# Antibody recognition of a cyanobacterial nucleotidyl transferase domain

The target was a polymerase nucleotidyl transferase domain-containing protein from Cyanobacteriota: MMKNINEIRQVLSLQKQSLCENYQITEIGIFGSYARGEETEASDIDILVDYETAPTFIMLVELRDYLSQLFGLKVDIVTKNGLKPRIRDRVLSEAIYI

Starting antibody Fv, with heavy (HC) and light (LC) chains each numbered sequentially: VH: EVQLVQSGAEVKKPGASVKVSCKASGYNITYVIIHWVRQAPGQGLEWIGGILPFMDNTIYRRKFQGRVTMTADTSTSTVYMELSSLRSEDTAVYYCARGLPPPLSYWGQGTLVTVSS VL: DVQVTQSPSSLSASVGDRVTITCRSSQSLSSPPGRFRLSWYLHKPGKAPQLLIYEVSKRASGVPDRFSGSGSGTDFTLTISSLQPEDFATYYCMQFDRLRATFGQGTKVEIK

In silico complex, binder last:
Amino acid sequence: MMKNINEIRQVLSLQKQSLCENYQITEIGIFGSYARGEETEASDIDILVDYETAPTFIMLVELRDYLSQLFGLKVDIVTKNGLKPRIRDRVLSEAIYI
Amino acid sequence: EVQLVQSGAEVKKPGASVKVSCKASGYNITYVIIHWVRQAPGQGLEWIGGILPFMDNTIYRRKFQGRVTMTADTSTSTVYMELSSLRSEDTAVYYCARGLPPPLSYWGQGTLVTVSS
Amino acid sequence: DVQVTQSPSSLSASVGDRVTITCRSSQSLSSPPGRFRLSWYLHKPGKAPQLLIYEVSKRASGVPDRFSGSGSGTDFTLTISSLQPEDFATYYCMQFDRLRATFGQGTKVEIK
Repeated sequence: MMKNINEIRQVLSLQKQSLCENYQITEIGIFGSYARGEETEASDIDILVDYETAPTFIMLVELRDYLSQLFGLKVDIVTKNGLKPRIRDRVLSEAIYI
Repeated sequence: EVQLVQSGAEVKKPGASVKVSCKASGYNITYVIIHWVRQAPGQGLEWIGGILPFMDNTIYRRKFQGRVTMTADTSTSTVYMELSSLRSEDTAVYYCARGLPPPLSYWGQGTLVTVSS
Repeated sequence: DVQVTQSPSSLSASVGDRVTITCRSSQSLSSPPGRFRLSWYLHKPGKAPQLLIYEVSKRASGVPDRFSGSGSGTDFTLTISSLQPEDFATYYCMQFDRLRATFGQGTKVEIK
């Protein structure tokens, strides 16, 4: 089955409330190759998150590991506050939110 | 309205394999994890593993790694669990169940697998 | 792997009794919050298990309010405030660690 952003969104949307509650986040978005339609079979899934109160580092590691296990692909988690200034505008403009 | 309907009871010899099916109706299983849980006679519930059909991605309890294979056919809304190298202690009722949300909220009716010499 | 232990293994009770079942995890849920999802199930012979409580204290759809869940850290409790005839069953706690589930050994609630 070909993996694309629409199908990744479907999986995440079904779990959104649980993910937000469990990992102390308020927003989940997809950026990078999946958001640009440039993904390959081996592409990482780049996830953007935001929060009211910052999750701990351990919580973010566990979210990454959970999503990597769920999708069977490498997942990278980035917070809005953690975006490097050079790429911030590009990532925020391309992000597709759940 | 959501139903998970499993295949019928099976009787197997030690060393054989069994493949149990779980068909969903009233629901698209493609984007949720389907879990498999068993209960041997006089024992508690035991998780075997799960599959996300969209990704064909599986996770197995370590105890079953190497003996269990889970697959999905999204066109028929059906998942399968195959357990190989059967032993008498594999005699159990096998259940499929829908994962989140909420966890294991809908269960199939169960499939009795009997392994006897 | 997470281990989950229930107490008691069985109990005898009468209709109207308050019943308390405990579940202890080998790993604390207090850090990080929400890592482990603790749920409670009811199971009767010849029937599929039924979800009662998820996320420690949330009642599943259609579950009567006599069922309540509580707890934190390593210790969790299912309470039935006034036992009814249909409540004689085996009860299981279950803990997710990400995608992996671990069930307790079960607590059989029998009619006295």

All structures were computer models, and effects on binding were predicted from their interfaces rather than measured.

## The HC CDR2 patch and the LC loops

The first mutant combined HC F54E with LC R98N. HC Phe54, in CDR2, lay against target Met1, Lys3, Glu7 and Ile8, while LC Arg98, in CDR3, met target Asp65 and Tyr66. The mutant ranked far below its parent, the starting design, and could not be placed reliably on the target. A carboxylate near target Glu7 may have been unfavorable, although neither replacement was tested alone.

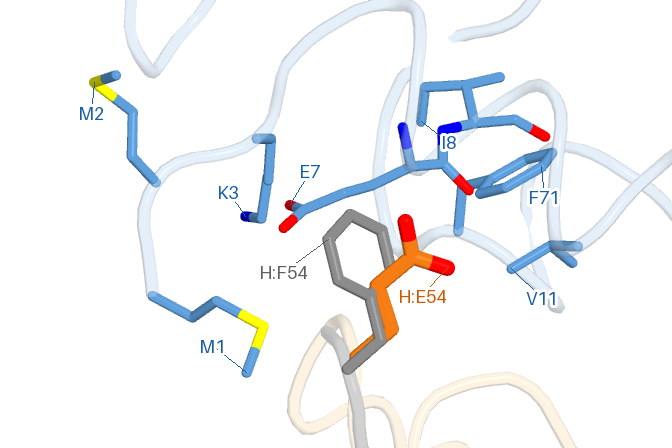
HC F54E laid onto the parent's pose near target Met1, Lys3, Glu7 and Ile8, with the old side chain gray, the new orange and target residues blue. Here and below, any dashes link polar atoms that lie close in one sampled model; some don't hold up in repeat predictions, and the text doesn't count them.

Next came HC I33T, HC N57K and LC G34F. HC Ile33, in CDR1, touched target Leu70; HC Asn57 hydrogen-bonded to the backbone of target Gln69 and Leu70; LC Gly34, in CDR1, had no consistent partner. Predicted affinity fell sharply, and no dependable pose emerged. Lost nonpolar contact, lost backbone bonding or added bulk could each have contributed.

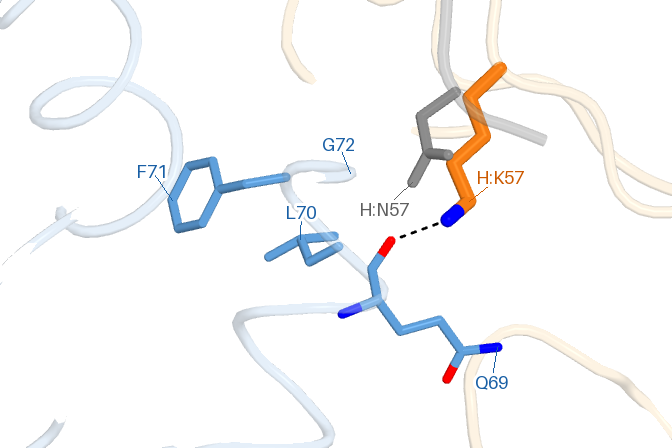
HC N57K beside target Gln69, Leu70, Phe71 and Gly72.

LC R37Q removed a charge from a CDR1 position that lacked lasting target contact. The replacement was predicted to be neutral and was not kept. The glutamine only grazed target Ser18 and Asn22, probably too lightly to matter.

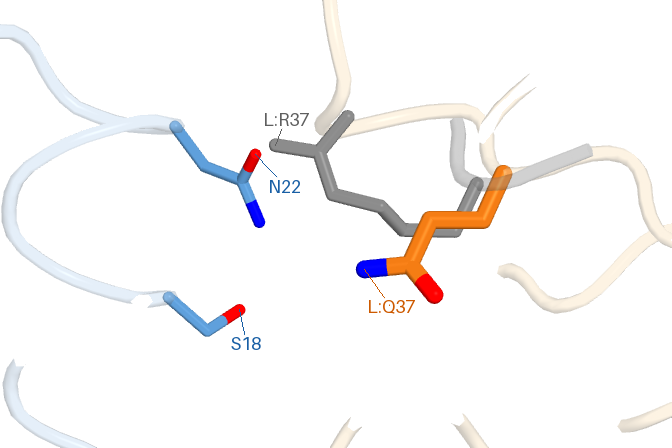
LC R37Q with target Ser18 and Asn22.

Another mutant joined HC L52G and F54E to LC R98Y. HC Leu52 had rested on target Val11 and Leu70, HC Phe54 on the target's N-terminal segment, and LC Arg98 on its Asp65 and Tyr66. This set underperformed greatly in silico, with no convincing binding mode. Removing two hydrophobic CDR2 side chains was a plausible cause.

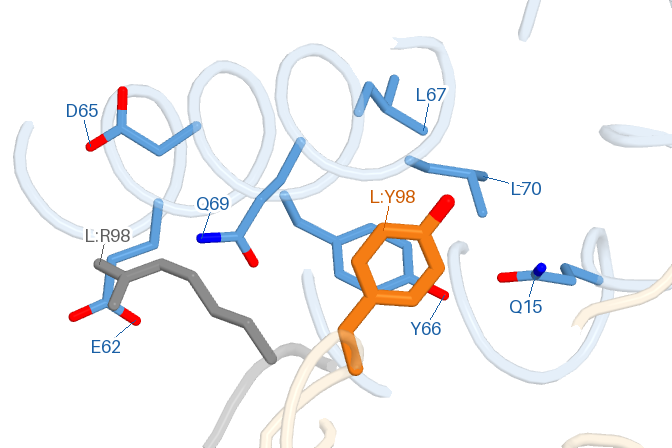
LC R98Y laid onto the parent's pose near target Asp65, Tyr66 and Gln69.

## The CDR3 loops and the target helices

HC V32L and LC L99F enlarged two nonpolar residues. HC Val32 brushed target Leu14, and LC Leu99 nestled against target Tyr66, Gln69 and Leu70. The pair was predicted to be strongly deleterious. Its pose was uncertain, so crowding remained only a conjecture.

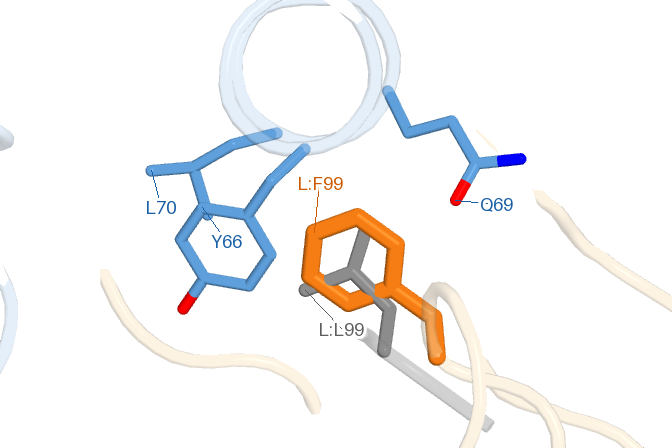
LC L99F beside target Tyr66, Gln69 and Leu70.

HC L100Y and LC R98Y altered both CDR3 loops. HC Leu100 scarcely reached target Gln15, whereas LC Arg98 lay along target Asp65 and Tyr66. This mutant outperformed the parent in silico and replaced it. HC Tyr100 packed against target Gln15 and Ser18, and LC Tyr98 against target Tyr66, although HC Ile59 left target Gln69. The broad rings probably covered the helical surface better, but their separate contributions were unresolved.

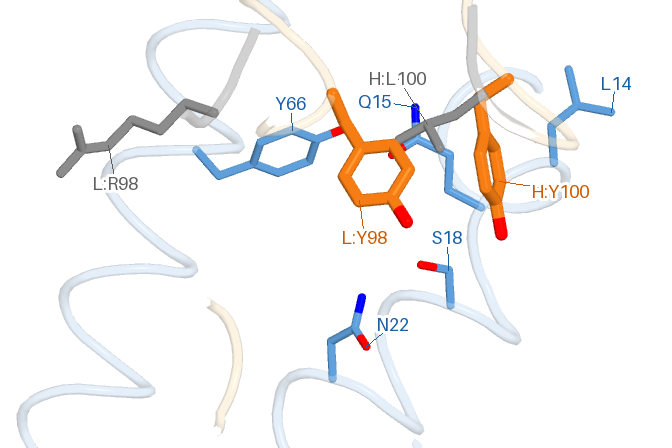
LC R98Y and HC L100Y near target Gln15, Ser18 and Tyr66, with the old binder laid onto the new pose.

## The LC CDR1 edge

LC R37Q was tried on the new parent, in which the arginine skimmed target Tyr23 and Glu62. Predicted affinity fell. The glutamine just reached target Asn22; LC Pro32 gained contact with target Tyr23, and LC Pro33 lost target Glu62. Given the earlier neutral result, the arginine's value seemed to depend on how the loop sat.

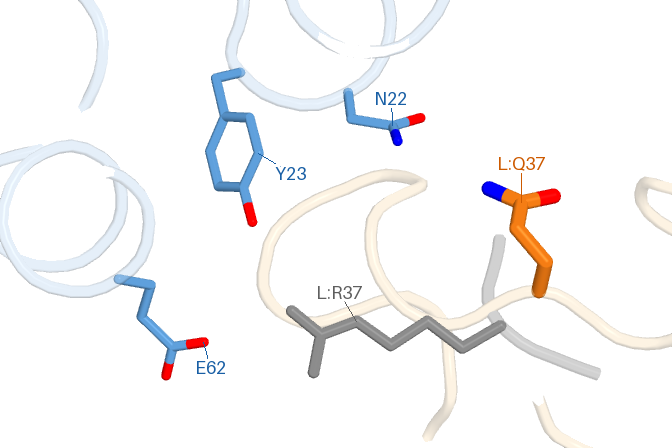
LC R37Q with target Asn22, Tyr23 and Glu62.

LC G34A added a methyl group where glycine had made no persistent contact. It was predicted to be beneficial and was carried forward. The alanine merely brushed target Asn22 and Glu62, but LC Arg35 now lay against target Tyr66 and LC Arg37 hydrogen-bonded to target Asn22, while LC Pro33 left target Tyr23. Alanine restricts the backbone more than glycine, so it may have acted by positioning its neighbors.

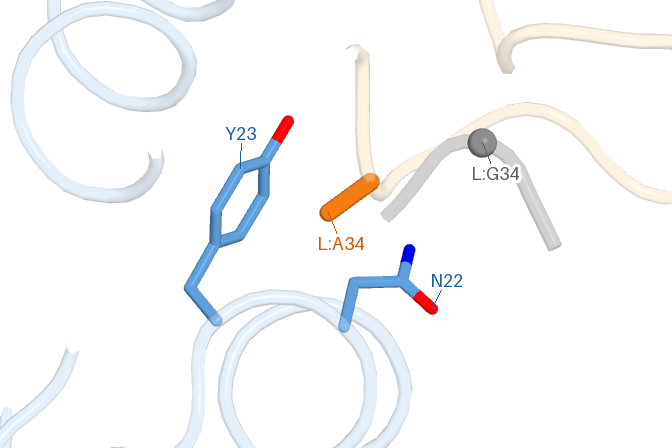
LC G34A near target Asn22 and Tyr23.

## Around target Leu70 and Glu62

HC I33M and L52V were combined with LC R37S. Both HC residues had touched target Leu70, and LC Arg37 had bonded to target Asn22. The mutant ranked far lower. HC Met33 and LC Ser37 found no stable partners, and HC Val52 hardly reached Leu70. HC Phe54 lost target Ile8, HC Met55 lost target Leu73, and LC Arg35 lost target Tyr66. New contacts elsewhere in LC CDR1 apparently could not offset this loosening.

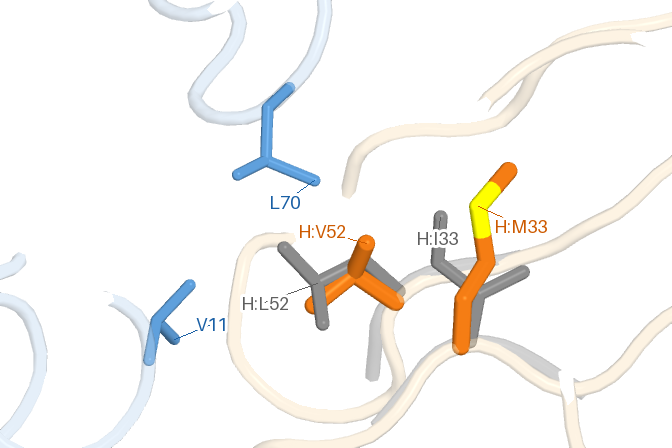
HC L52V and I33M with target Val11 and Leu70.

LC P33S and R37Q replaced the proline resting on target Glu62 and the arginine bonded to target Asn22. Together they were predicted to be very harmful. LC Ser33 hydrogen-bonded to Glu62 and LC Tyr98 to Asn22, but LC Gln37 only grazed Asn22, and LC Arg35 left target Tyr66. The new polar contacts may have come at the cost of a favorable loop shape.

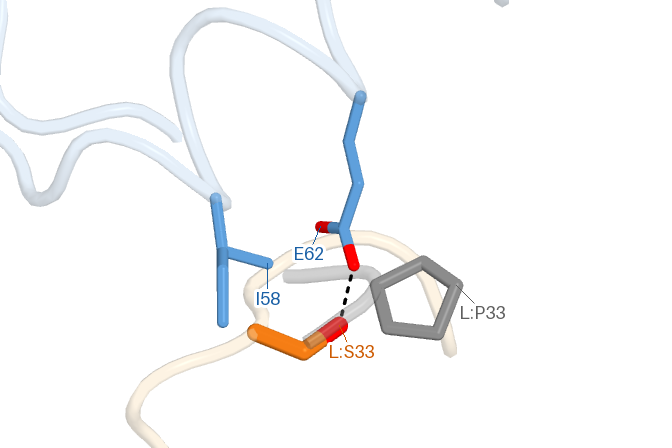
LC P33S near target Ile58 and Glu62, with the old binder laid onto the new pose.

The next mutant carried HC F54Y, HC N57V and LC P32K. In the parent, HC Phe54 contacted target Lys3, Glu7, Ile8, Val11 and Phe71, HC Asn57 bonded to the target backbone, and LC Pro32 touched target Ile58. Predicted affinity dropped steeply, and the complex could not be modelled with confidence. Valine's inability to form side-chain hydrogen bonds was one possible cause, and a hydroxyl in a partly nonpolar site another.

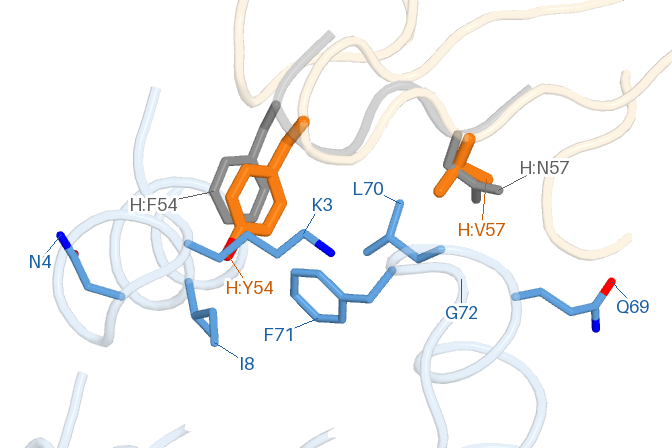
HC F54Y and N57V laid onto the parent's pose near target Lys3, Ile8, Gln69 and Leu70.

HC N57K was then combined with HC P101A and LC A34F. HC Asn57 held the backbone of target Gln69 and Leu70; HC Pro101 lightly touched target Leu14, as LC Ala34 did target Asn22 and Glu62. The mutant underperformed badly in silico and had no trustworthy pose. It shared HC Lys57 and LC Phe34 with the second mutant, casting suspicion on both without separating them.

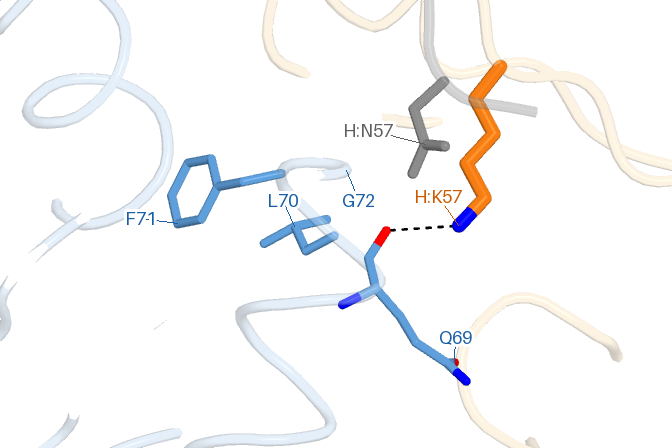
HC N57K with target Gln69 through Gly72.

LC P33S alone removed the proline that lay against target Glu62. It ranked far below the parent. The serine touched target Tyr23 and hydrogen-bonded to Glu62, as LC Ser31 also bonded to Glu62 and LC Tyr98 to target Ser18. LC Arg35 again lost target Tyr66, suggesting that this packing mattered more than added hydrogen bonds, which must compete with water.

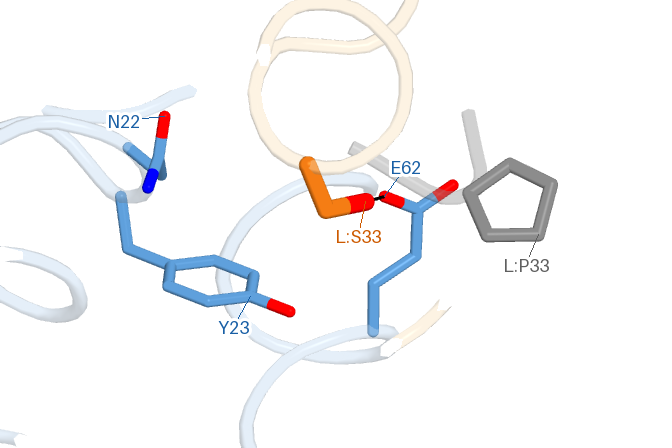
LC P33S near target Asn22, Tyr23 and Glu62, with the old binder laid onto the new pose.

## Around target Phe71 and Tyr66

HC M55F was introduced with LC P33S and R37Q. HC Met55 had touched target Lys3, Phe71 and Leu73, while LC Pro33 met target Glu62 and LC Arg37 bonded to target Asn22. Predicted affinity rose, and this mutant became the parent. HC Phe55 lay against target Lys3, Glu7, Ile8 and Phe71, as HC Phe54 gave up Ile8 and Phe71, and HC Asn57 gained target Gly72. LC Ser33 made only glancing contacts, LC Gln37 had no steady ones, and LC Lys58 lost its salt bridge to target Glu21. Because the LC pair had fared poorly on the same parent, the gain pointed to M55F, whose ring probably fitted well between target Ile8 and Phe71.

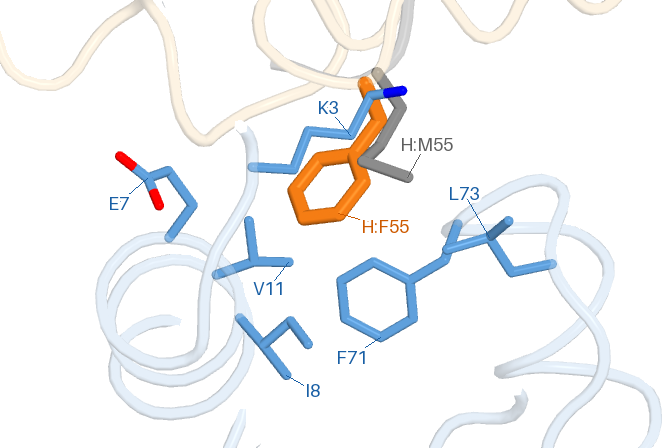
HC M55F among target Lys3, Glu7, Ile8 and Phe71.

HC F55M, HC Y100L and LC Y98R restored three starting residues. HC Phe55 had occupied the site just described, HC Tyr100 had covered target Gln15 and Ser18, and LC Tyr98 had touched target Ser18 and Tyr66 while bonding to Asn22. The reversal was predicted to be highly deleterious. HC Met55 kept only target Lys3 and Phe71, HC Leu100 brushed target Tyr66, and LC Arg98 kept only Tyr66, which LC Arg35 lost. Despite some gains elsewhere, the result suggested that the rings mattered as a group.

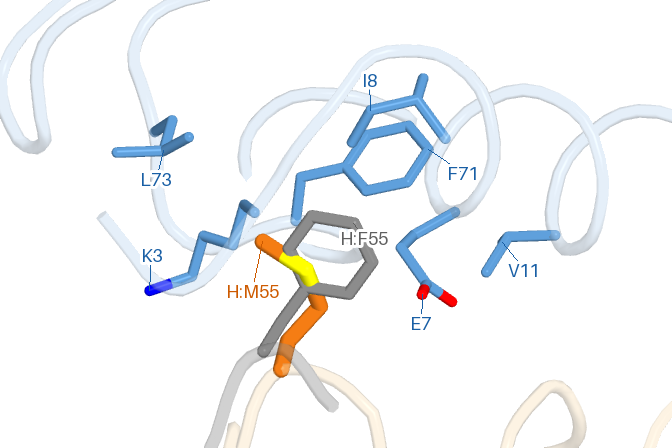
HC F55M with target Lys3, Ile8, Phe71 and Leu73.

## The whole interface

The best design carried HC M55F and L100Y with LC P33S, G34A, R37Q and R98Y. It ranked far above the start, and its interface was predicted with confidence.

Its sequence was: VH: EVQLVQSGAEVKKPGASVKVSCKASGYNITYVIIHWVRQAPGQGLEWIGGILPFFDNTIYRRKFQGRVTMTADTSTSTVYMELSSLRSEDTAVYYCARGYPPPLSYWGQGTLVTVSS VL: DVQVTQSPSSLSASVGDRVTITCRSSQSLSSPSARFQLSWYLHKPGKAPQLLIYEVSKRASGVPDRFSGSGSGTDFTLTISSLQPEDFATYYCMQFDYLRATFGQGTKVEIK

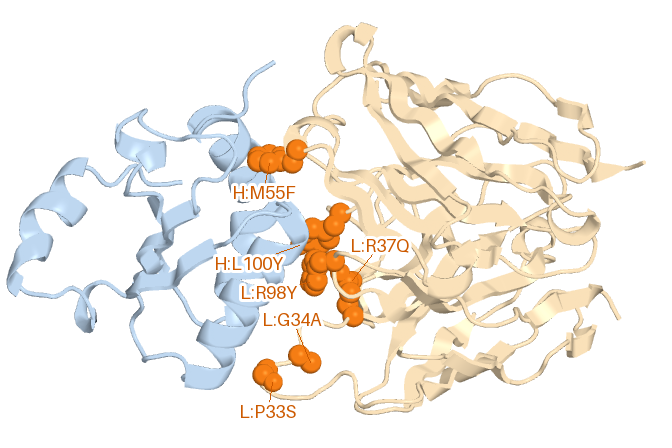
The final complex, with the target pale blue, the binder pale orange and side chains that differ from the start as orange spheres.

The predictions favored a nonpolar HC patch: Tyr31 and Phe54 along the target's N-terminal segment, Ile33 and Leu52 on its Leu70, and phenylalanine at HC 55 against its Ile8 and Phe71. Beside these, HC Asn57 supplied an amide for bonding to the target backbone. They also favored tyrosines together at HC 100 and LC 98, spanning target Gln15, Ser18, Asn22 and Tyr66, with leucine retained at LC 99. A small alanine was preferred at LC 34, with LC Arg35 resting on target Tyr66.

The predictions disfavored combinations that put charge at HC 54 or 57, shortened HC 52, or placed phenylalanine at LC 34 or 99, though none of these was tested alone. Extra hydrogen bonds to target Glu62 did not rescue mutants that lost packing. LC P33S and R37Q, although present in the best design, showed no predicted benefit on their own.